Interviewer: The target is a YcfA-like protein, or possibly one domain of it.

Target sequence: MGSKYPVLTPEEIIKLLEKFGFEKVSQKGSHVKYKKIGNPSRIVIIPMHKEIAKGTFKSILEQASIKLDDFLAQL

Starting minibinder: MSIIEELEKLIEELKKEGFDPLAIVVIVLNKFMEYLDSTGKPNKIKKTEKLIDDAYDYFDKNPDISPKDEEFDKIQKKLLKKIKKILNQ

This is the structural model for those sequences.
């Protein structure tokens, strides 16, 4: 019936990632690269295609190593 | 299980879940950088970050590769070989 993953716009996902310390570092084609500075830094690449954005939320959390519950708590 | 075996297993799991090739590479290399930091090898992290940048550039130029393609099987073998090289230097 429902996915655990809410339907969010790319802009909403990006705004939440920024709350976790990620900053935009580059854009190439239809992808945007975000980086959280650290030792080590962590890199997230976000496809801005409409079709890919629908299926990519889980992928973005995996790249960011953010638990779904922690991410949603920032909504 | 060795870190190489863990990363290889992770690649196979992500392929089964239908993650795109670039996402798989980024997830795996982020995990390898965590491993390098946690085992006292932070000097190898910059080489690993470069692999992420190289993958970003490669898949931007080659956007049609599916995780189920033979071409991705070759890419993941090369990736694991590069990870081994970084680990053993």
């Amino acid at each position: 019936m429902g996915s655990k993953y809410p339907v969010l716009t790319p802009e909403e996902i990006i705004k939440l990632l920024e709350k976790f310390g990620f900053e935009k570092v580059s854009q190439k084609g239809s992808h945007v690269k975000y980086k959280k500075i650290g030792n080590p830094s962590r890199i997230v690449i976000i496809p801005m295609h409409k079709e890919i954005a629908k299926g990519t939320f889980k992928s973005i959390l995996e790249q960011a190593s953010i638990k779904l519950d922690d991410f949603l708590a920032q909504l | 299980m060795s870190i190489i075996e863990e990363l290889e297993k992770l690649i196979e799991e992500l392929k089964k879940e239908g993650f795109d090739p670039l996402a798989i590479v980024v997830i795996v290399l982020n995990k390898f950088m965590e491993y390098l930091d946690s085992t006292g090898k932070p000097n190898k992290i910059k080489k690993t970050e470069k692999l992420i940048d190289d993958a970003y550039d490669y898949f931007d130029k080659n956007p049609d590769i599916s995780p189920k393609d033979e071409e991705f099987d070759k890419i993941q073998k090369k990736l694991l070989k590069k990870i081994k090289k970084i680990l053993n230097q």

Designer: All the structures and effects on binding here are computed predictions, not measurements.

Interviewer: What does changing isoleucine 45 to lysine and isoleucine 52 to leucine, both in the binder's third helix, do to binding?

Designer: Nothing notable; predicted binding holds steady, so the starting design stays. Leu52 rests against the target's Ile43 just as isoleucine does. Lys45 gives up the target's Pro40 and only grazes Gly38 and Ser41. The binder's Met33 and Asp37 also leave Pro40, while its Glu49 and Tyr56 gain contacts that may compensate.

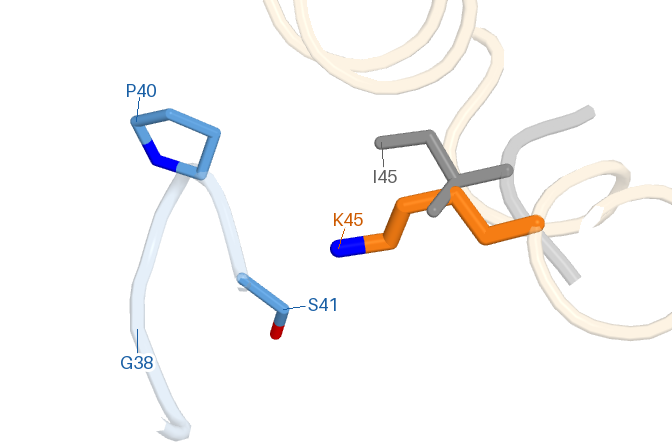
Isoleucine 45 to lysine near Gly38, Pro40 and Ser41, with the old side chain gray, the new one orange and target residues blue. Here and below, any dashes link polar atoms that lie close in one sampled model; a bond that most other predictions lack is treated as absent in the text.

Interviewer: How does glutamate 34 to isoleucine, in the second helix, fare?

Designer: It is predicted to fare far worse. Glu34 forms a salt bridge with the target's Arg42, whereas isoleucine hardly reaches Pro40. The binder's Asn30 also loses its packing on Arg42, so the damage may extend beyond one charge pair.

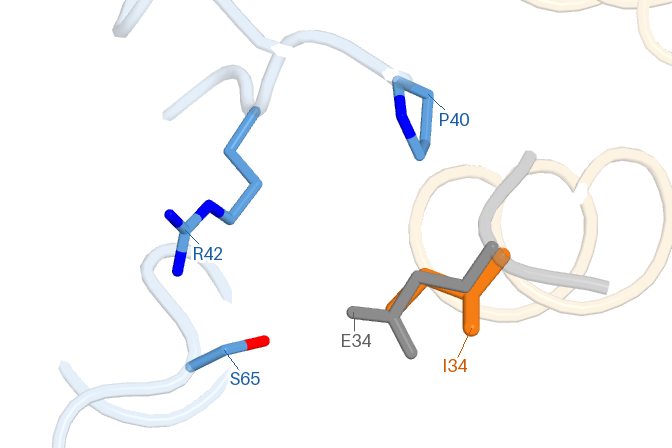
Glutamate 34 to isoleucine, with the target's Pro40, Arg42 and Ser65.

Interviewer: Does aspartate 37 to asparagine, further along that helix, make a better or a worse binder?

Designer: A better one in the model, and it becomes the best design so far. Aspartate only lies against Pro40 in a target loop. Asparagine keeps that contact, packs against Asn39 and hydrogen-bonds to its backbone. The amide can donate a hydrogen bond where a carboxylate cannot, which may explain the gain.

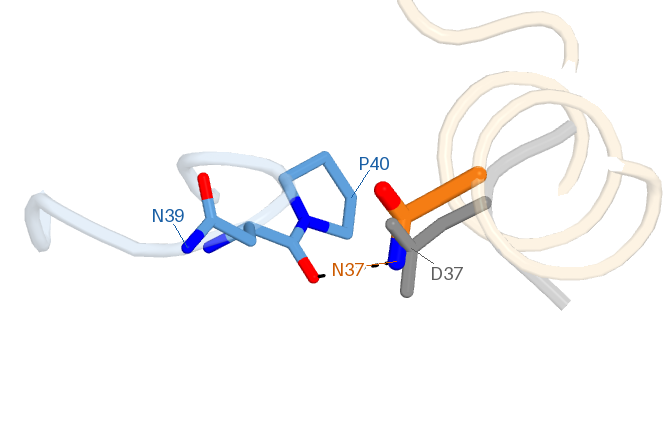
Aspartate 37 to asparagine, with the target's Asn39 and Pro40.

Interviewer: Is binding worse or better with that asparagine 37 changed to arginine?

Designer: Worse, by prediction, so Asn37 stays. Arginine makes the same contacts with the target loop, so these don't explain the drop. The binder's Val26 does lose the target's Ile45, perhaps reflecting a small shift in fit.

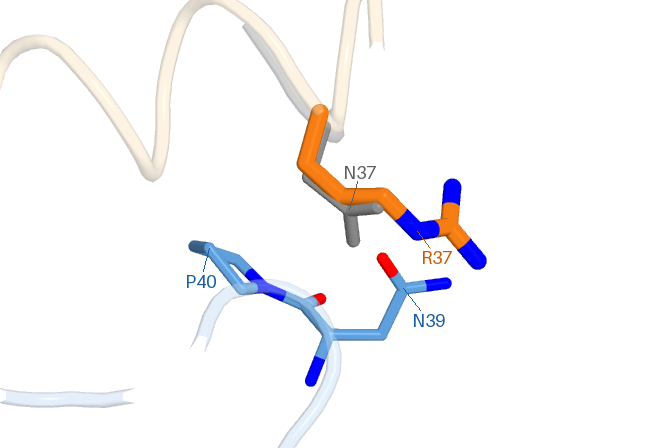
Asparagine 37 to arginine, with the target's Asn39 and Pro40.

Interviewer: What does isoleucine 52 to methionine do?

Designer: Predicted binding is about the same, and Ile52 is retained. Both side chains lean on Ile43 in a target strand, which suggests this spot accepts more than one hydrophobic shape.

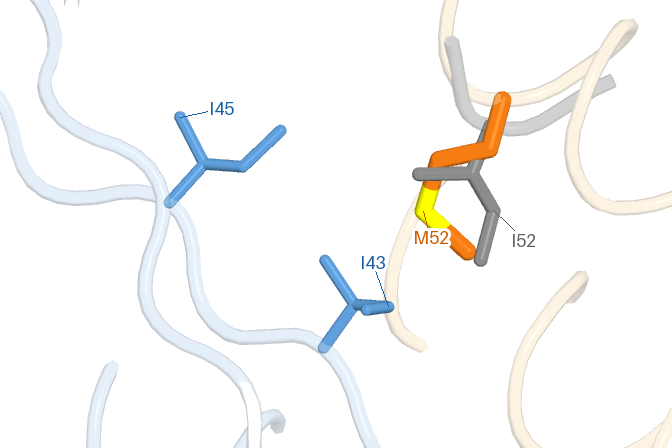
Isoleucine 52 to methionine, with the target's Ile43 and Ile45.

Interviewer: How does phenylalanine 19 to glutamine, in the loop after the binder's first helix, compare with the best design so far?

Designer: It fares worse in the prediction. The ring lies across Lys58, Ser59 and Glu62 on a target helix. Glutamine gains a hydrogen bond to Ser59 but touches only that residue, apparently a poor trade for broad packing.

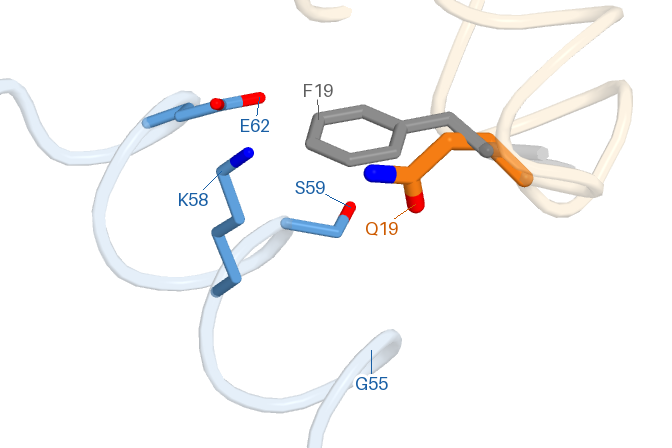
Phenylalanine 19 to glutamine, with the target's Gly55, Lys58, Ser59 and Glu62.

Interviewer: Does isoleucine 52 to lysine give a better or a worse binder?

Designer: A far worse one, as modelled. The complex has no reliable predicted arrangement, so I can't describe the lysine's contacts. Putting a charge against the target's hydrophobic Ile43 is probably costly.

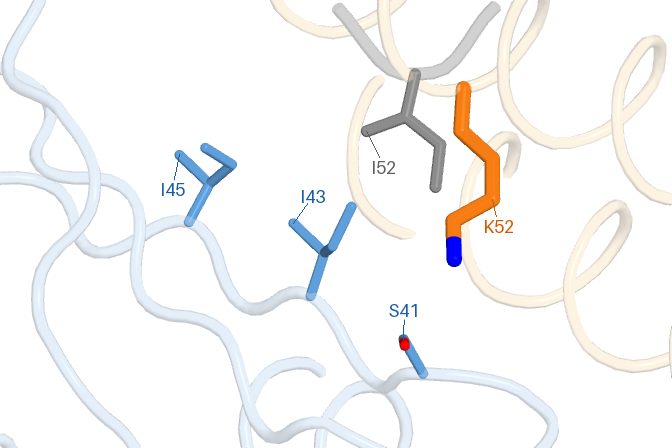
Isoleucine 52 to lysine, with the target's Ser41, Ile43 and Ile45.

Interviewer: Is binding worse or better with isoleucine 27 to histidine plus asparagine 30 to serine, both in the second helix?

Designer: It is predicted to be much worse. Ile27 normally sits against the target's Glu62 and Gln63, while Asn30 packs on Arg42 and hydrogen-bonds to the backbone of Ile43 and Gln63. The variant's placement is too uncertain to read contacts from, and either substitution could be responsible.

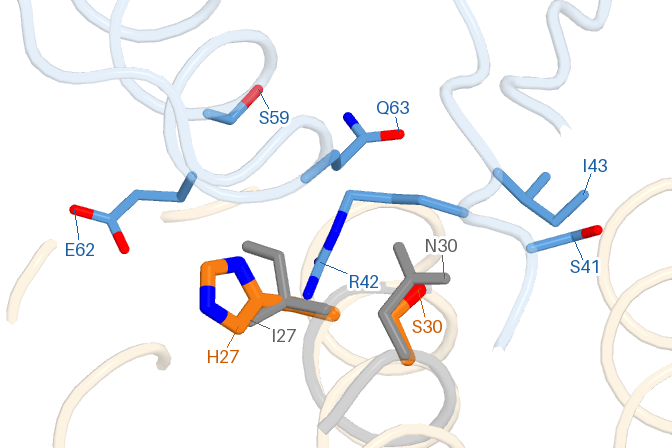
Isoleucine 27 to histidine and asparagine 30 to serine, laid onto the earlier design's pose, with the target's Arg42, Ile43, Glu62 and Gln63.

Interviewer: What does glutamate 34 to lysine do to binding?

Designer: Little, according to the model, and Glu34 stays. Lysine loses the salt bridge to the target's Arg42 but packs against Pro40. So the bridge seems dispensable, and its loss alone can't explain the isoleucine result. A long, flexible side chain may suit this site better than a branched one.

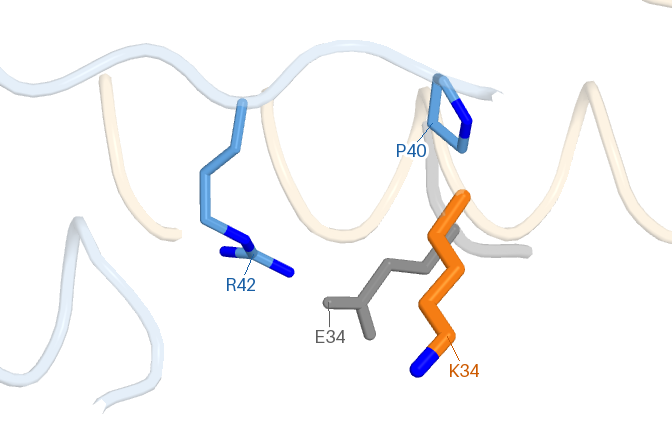
Glutamate 34 to lysine, with the target's Pro40 and Arg42.

Interviewer: How does glutamate 17 to lysine, in the first helix, fare?

Designer: It is predicted to fare better and is carried forward. Glutamate has a salt bridge to the target's Lys58, while lysine finds no consistent partner in this round. The binder's Val26 firms up its contact with the target's Ile43, but the contacts don't really explain the gain.

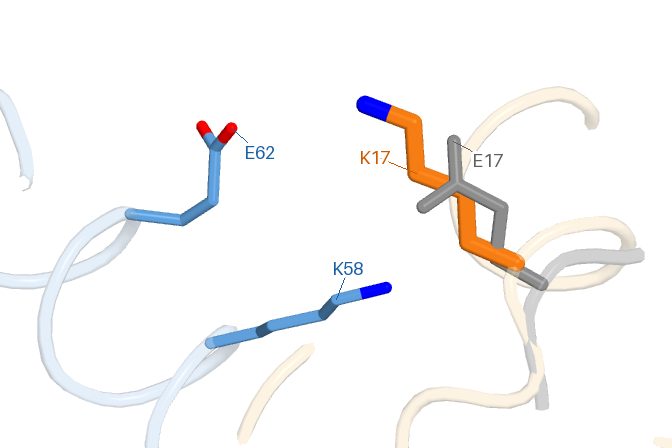
Glutamate 17 to lysine, with the target's Lys58 and Glu62.

Interviewer: Do asparagine 30 to leucine and asparagine 37 to threonine together make a better or a worse binder?

Designer: A much worse one, by prediction. Leu30 only brushes the target's Ile43 and Gln63, and Thr37 keeps just the packing on Asn39, so both positions lose their backbone hydrogen bonds. The binder's Leu22, Val26 and Ile27 shed contacts too, as though the second helix has loosened. I can't separate the two effects.

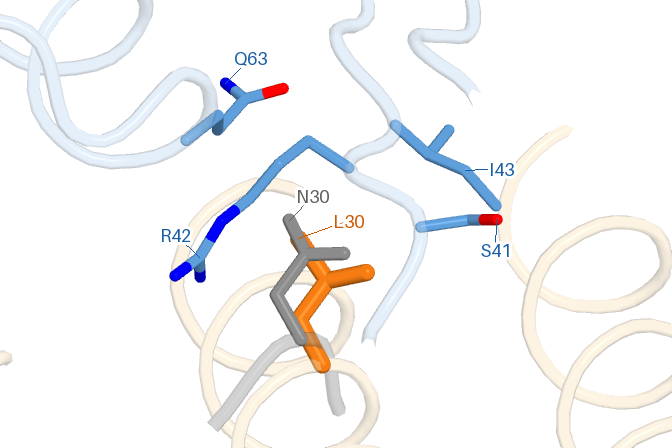
Asparagine 30 to leucine, with the target's Ser41, Arg42, Ile43 and Gln63.

Interviewer: Is binding worse or better with isoleucine 52 to glutamine?

Designer: Worse in the model. Glutamine still meets the target's Ile43, but a polar amide is probably a poor partner for it, if less disruptive than lysine's charge. The binder's Val26 also loses the target's Ile45, and its Glu49 loses a salt bridge to Lys35.

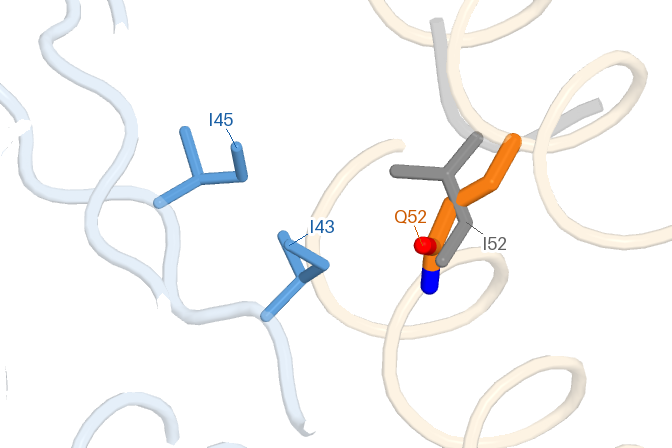
Isoleucine 52 to glutamine, with the target's Ile43 and Ile45.

Interviewer: What do phenylalanine 19 to histidine and asparagine 30 to threonine do?

Designer: They sharply weaken predicted binding. The smaller, more polar ring scarcely reaches the target's Lys58 and Glu62. Thr30 lacks asparagine's backbone hydrogen bonds and only skims Arg42 and Gln63. Both sites lose their hold, so neither can take the blame alone.

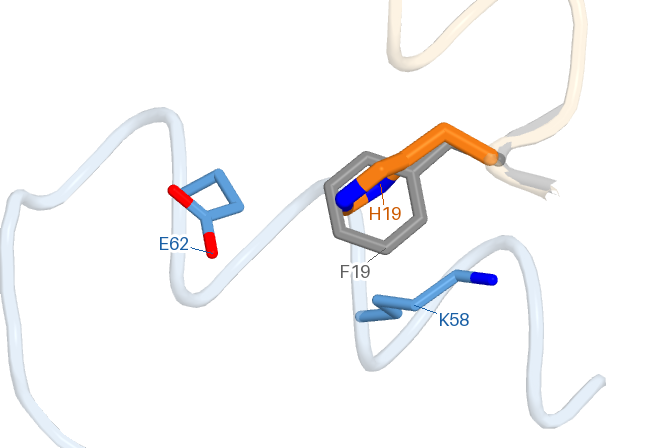
Phenylalanine 19 to histidine, with the old binder laid onto the new pose, beside the target's Lys58 and Glu62.

Interviewer: How does valine 26 to leucine with asparagine 30 to phenylalanine, a turn apart on the second helix, fare?

Designer: Far worse in the prediction, and the binder sits differently. Of the target's Ile43, Ile45 and Gln63, which valine touches, leucine keeps only Ile45. Phe30 abandons the backbone hydrogen bonds for another patch that includes Lys28, His31 and Lys33. The larger pair may not fit the original arrangement.

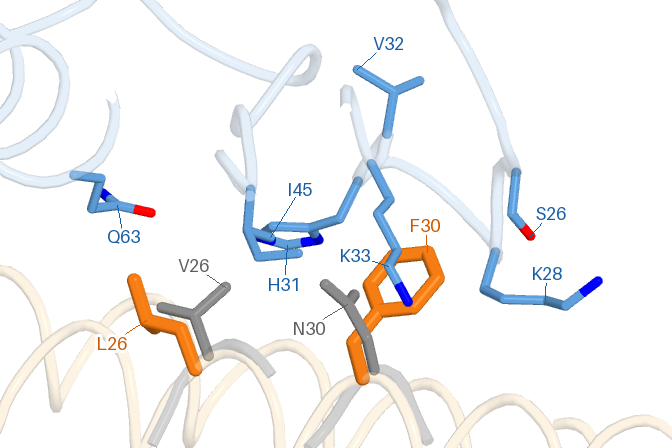
Valine 26 to leucine and asparagine 30 to phenylalanine, with the old binder laid onto the new pose, among the target's Lys28, His31, Lys33, Ile45 and Gln63.

Interviewer: Do phenylalanine 19 to tyrosine and, in the third helix, aspartate 60 to threonine make a better or a worse binder?

Designer: A better one, as computed, and this is now the best design so far. Tyrosine preserves the ring's packing on the target's Lys58, Ser59 and Glu62 and adds a hydrogen bond to Glu62. Asp60 by now only grazes the target's Lys28 and Gly29, whereas threonine settles against His31. Either or both could contribute.

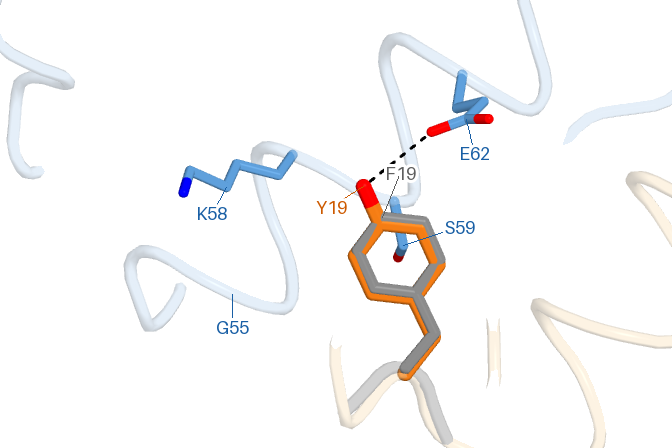
Phenylalanine 19 to tyrosine, with the target's Gly55, Lys58, Ser59 and Glu62.

Interviewer: Is binding worse or better with that tyrosine 19 changed to glutamate?

Designer: Much worse, by prediction. The ring's contacts give way to a hydrogen bond with the target's Ser59. The binder's Lys17, which pairs with the target's Glu62 in the best design so far, loses that salt bridge. Repulsion from Glu62 may compound the lost packing.

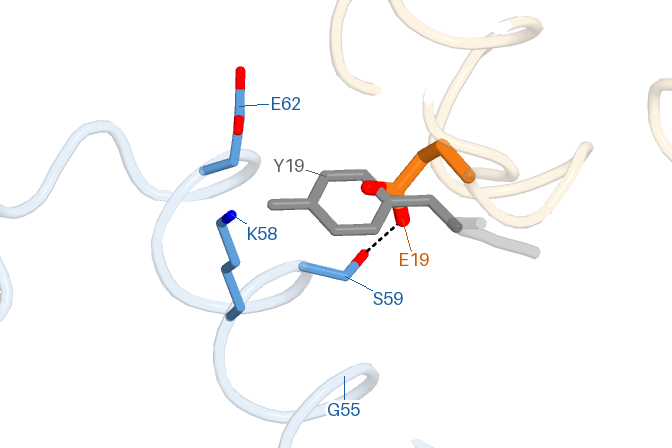
Tyrosine 19 to glutamate, with the target's Gly55, Lys58, Ser59 and Glu62.

Interviewer: What does glutamate 34 to alanine do?

Designer: It weakens predicted binding, so Glu34 stays. Glutamate now both pairs with the target's Arg42 and packs on Pro40, while alanine makes only glancing contact with Pro40. Given that lysine is tolerated, reach appears to matter more than charge.

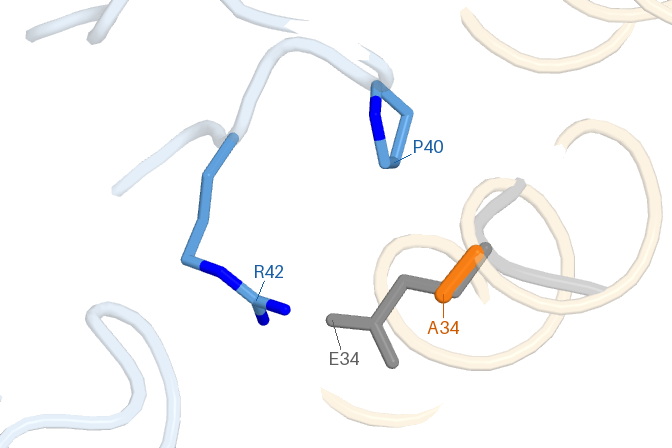
Glutamate 34 to alanine, with the target's Pro40 and Arg42.

Interviewer: Which design is best overall?

Designer: The one combining aspartate 37 to asparagine, glutamate 17 to lysine, phenylalanine 19 to tyrosine and aspartate 60 to threonine. It is predicted to bind far better than the start, with a confidently modelled interface.

Its sequence is: MSIIEELEKLIEELKKKGYDPLAIVVIVLNKFMEYLNSTGKPNKIKKTEKLIDDAYDYFTKNPDISPKDEEFDKIQKKLLKKIKKILNQ

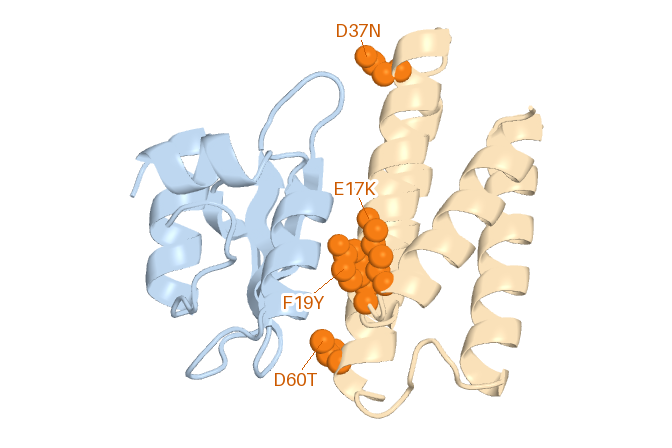
The whole final complex, with the target pale blue, the binder pale orange and the side chains that differ from the start as orange spheres.

Interviewer: What does this target want from a binder?

Designer: The predictions favor a large aromatic ring at binder position 19, covering the target's Lys58, Ser59 and Glu62, with lysine at 17. On the second helix, they favor Val26 and Ile27 for packing, a long side chain at 34 reaching Pro40, and asparagines at 30 and 37 bonding to the target's backbone. Every variant lacking Asn30 does far worse, though each carries another substitution.

On the third helix, position 52 wants a hydrophobic side chain against the target's Ile43. Thr60 meets His31, and Glu49, Asp53 and Asp57 pair with the target's Lys35, Lys33 and Lys28. Those acids and Tyr56, which bonds to the backbone of Lys28 and His31, are never varied, so their importance is inferred from contacts.

The predictions argue against polar or charged residues at 52, glutamine or glutamate at 19, isoleucine or alanine at 34, arginine at 37, and enlarging 26 and 30 together.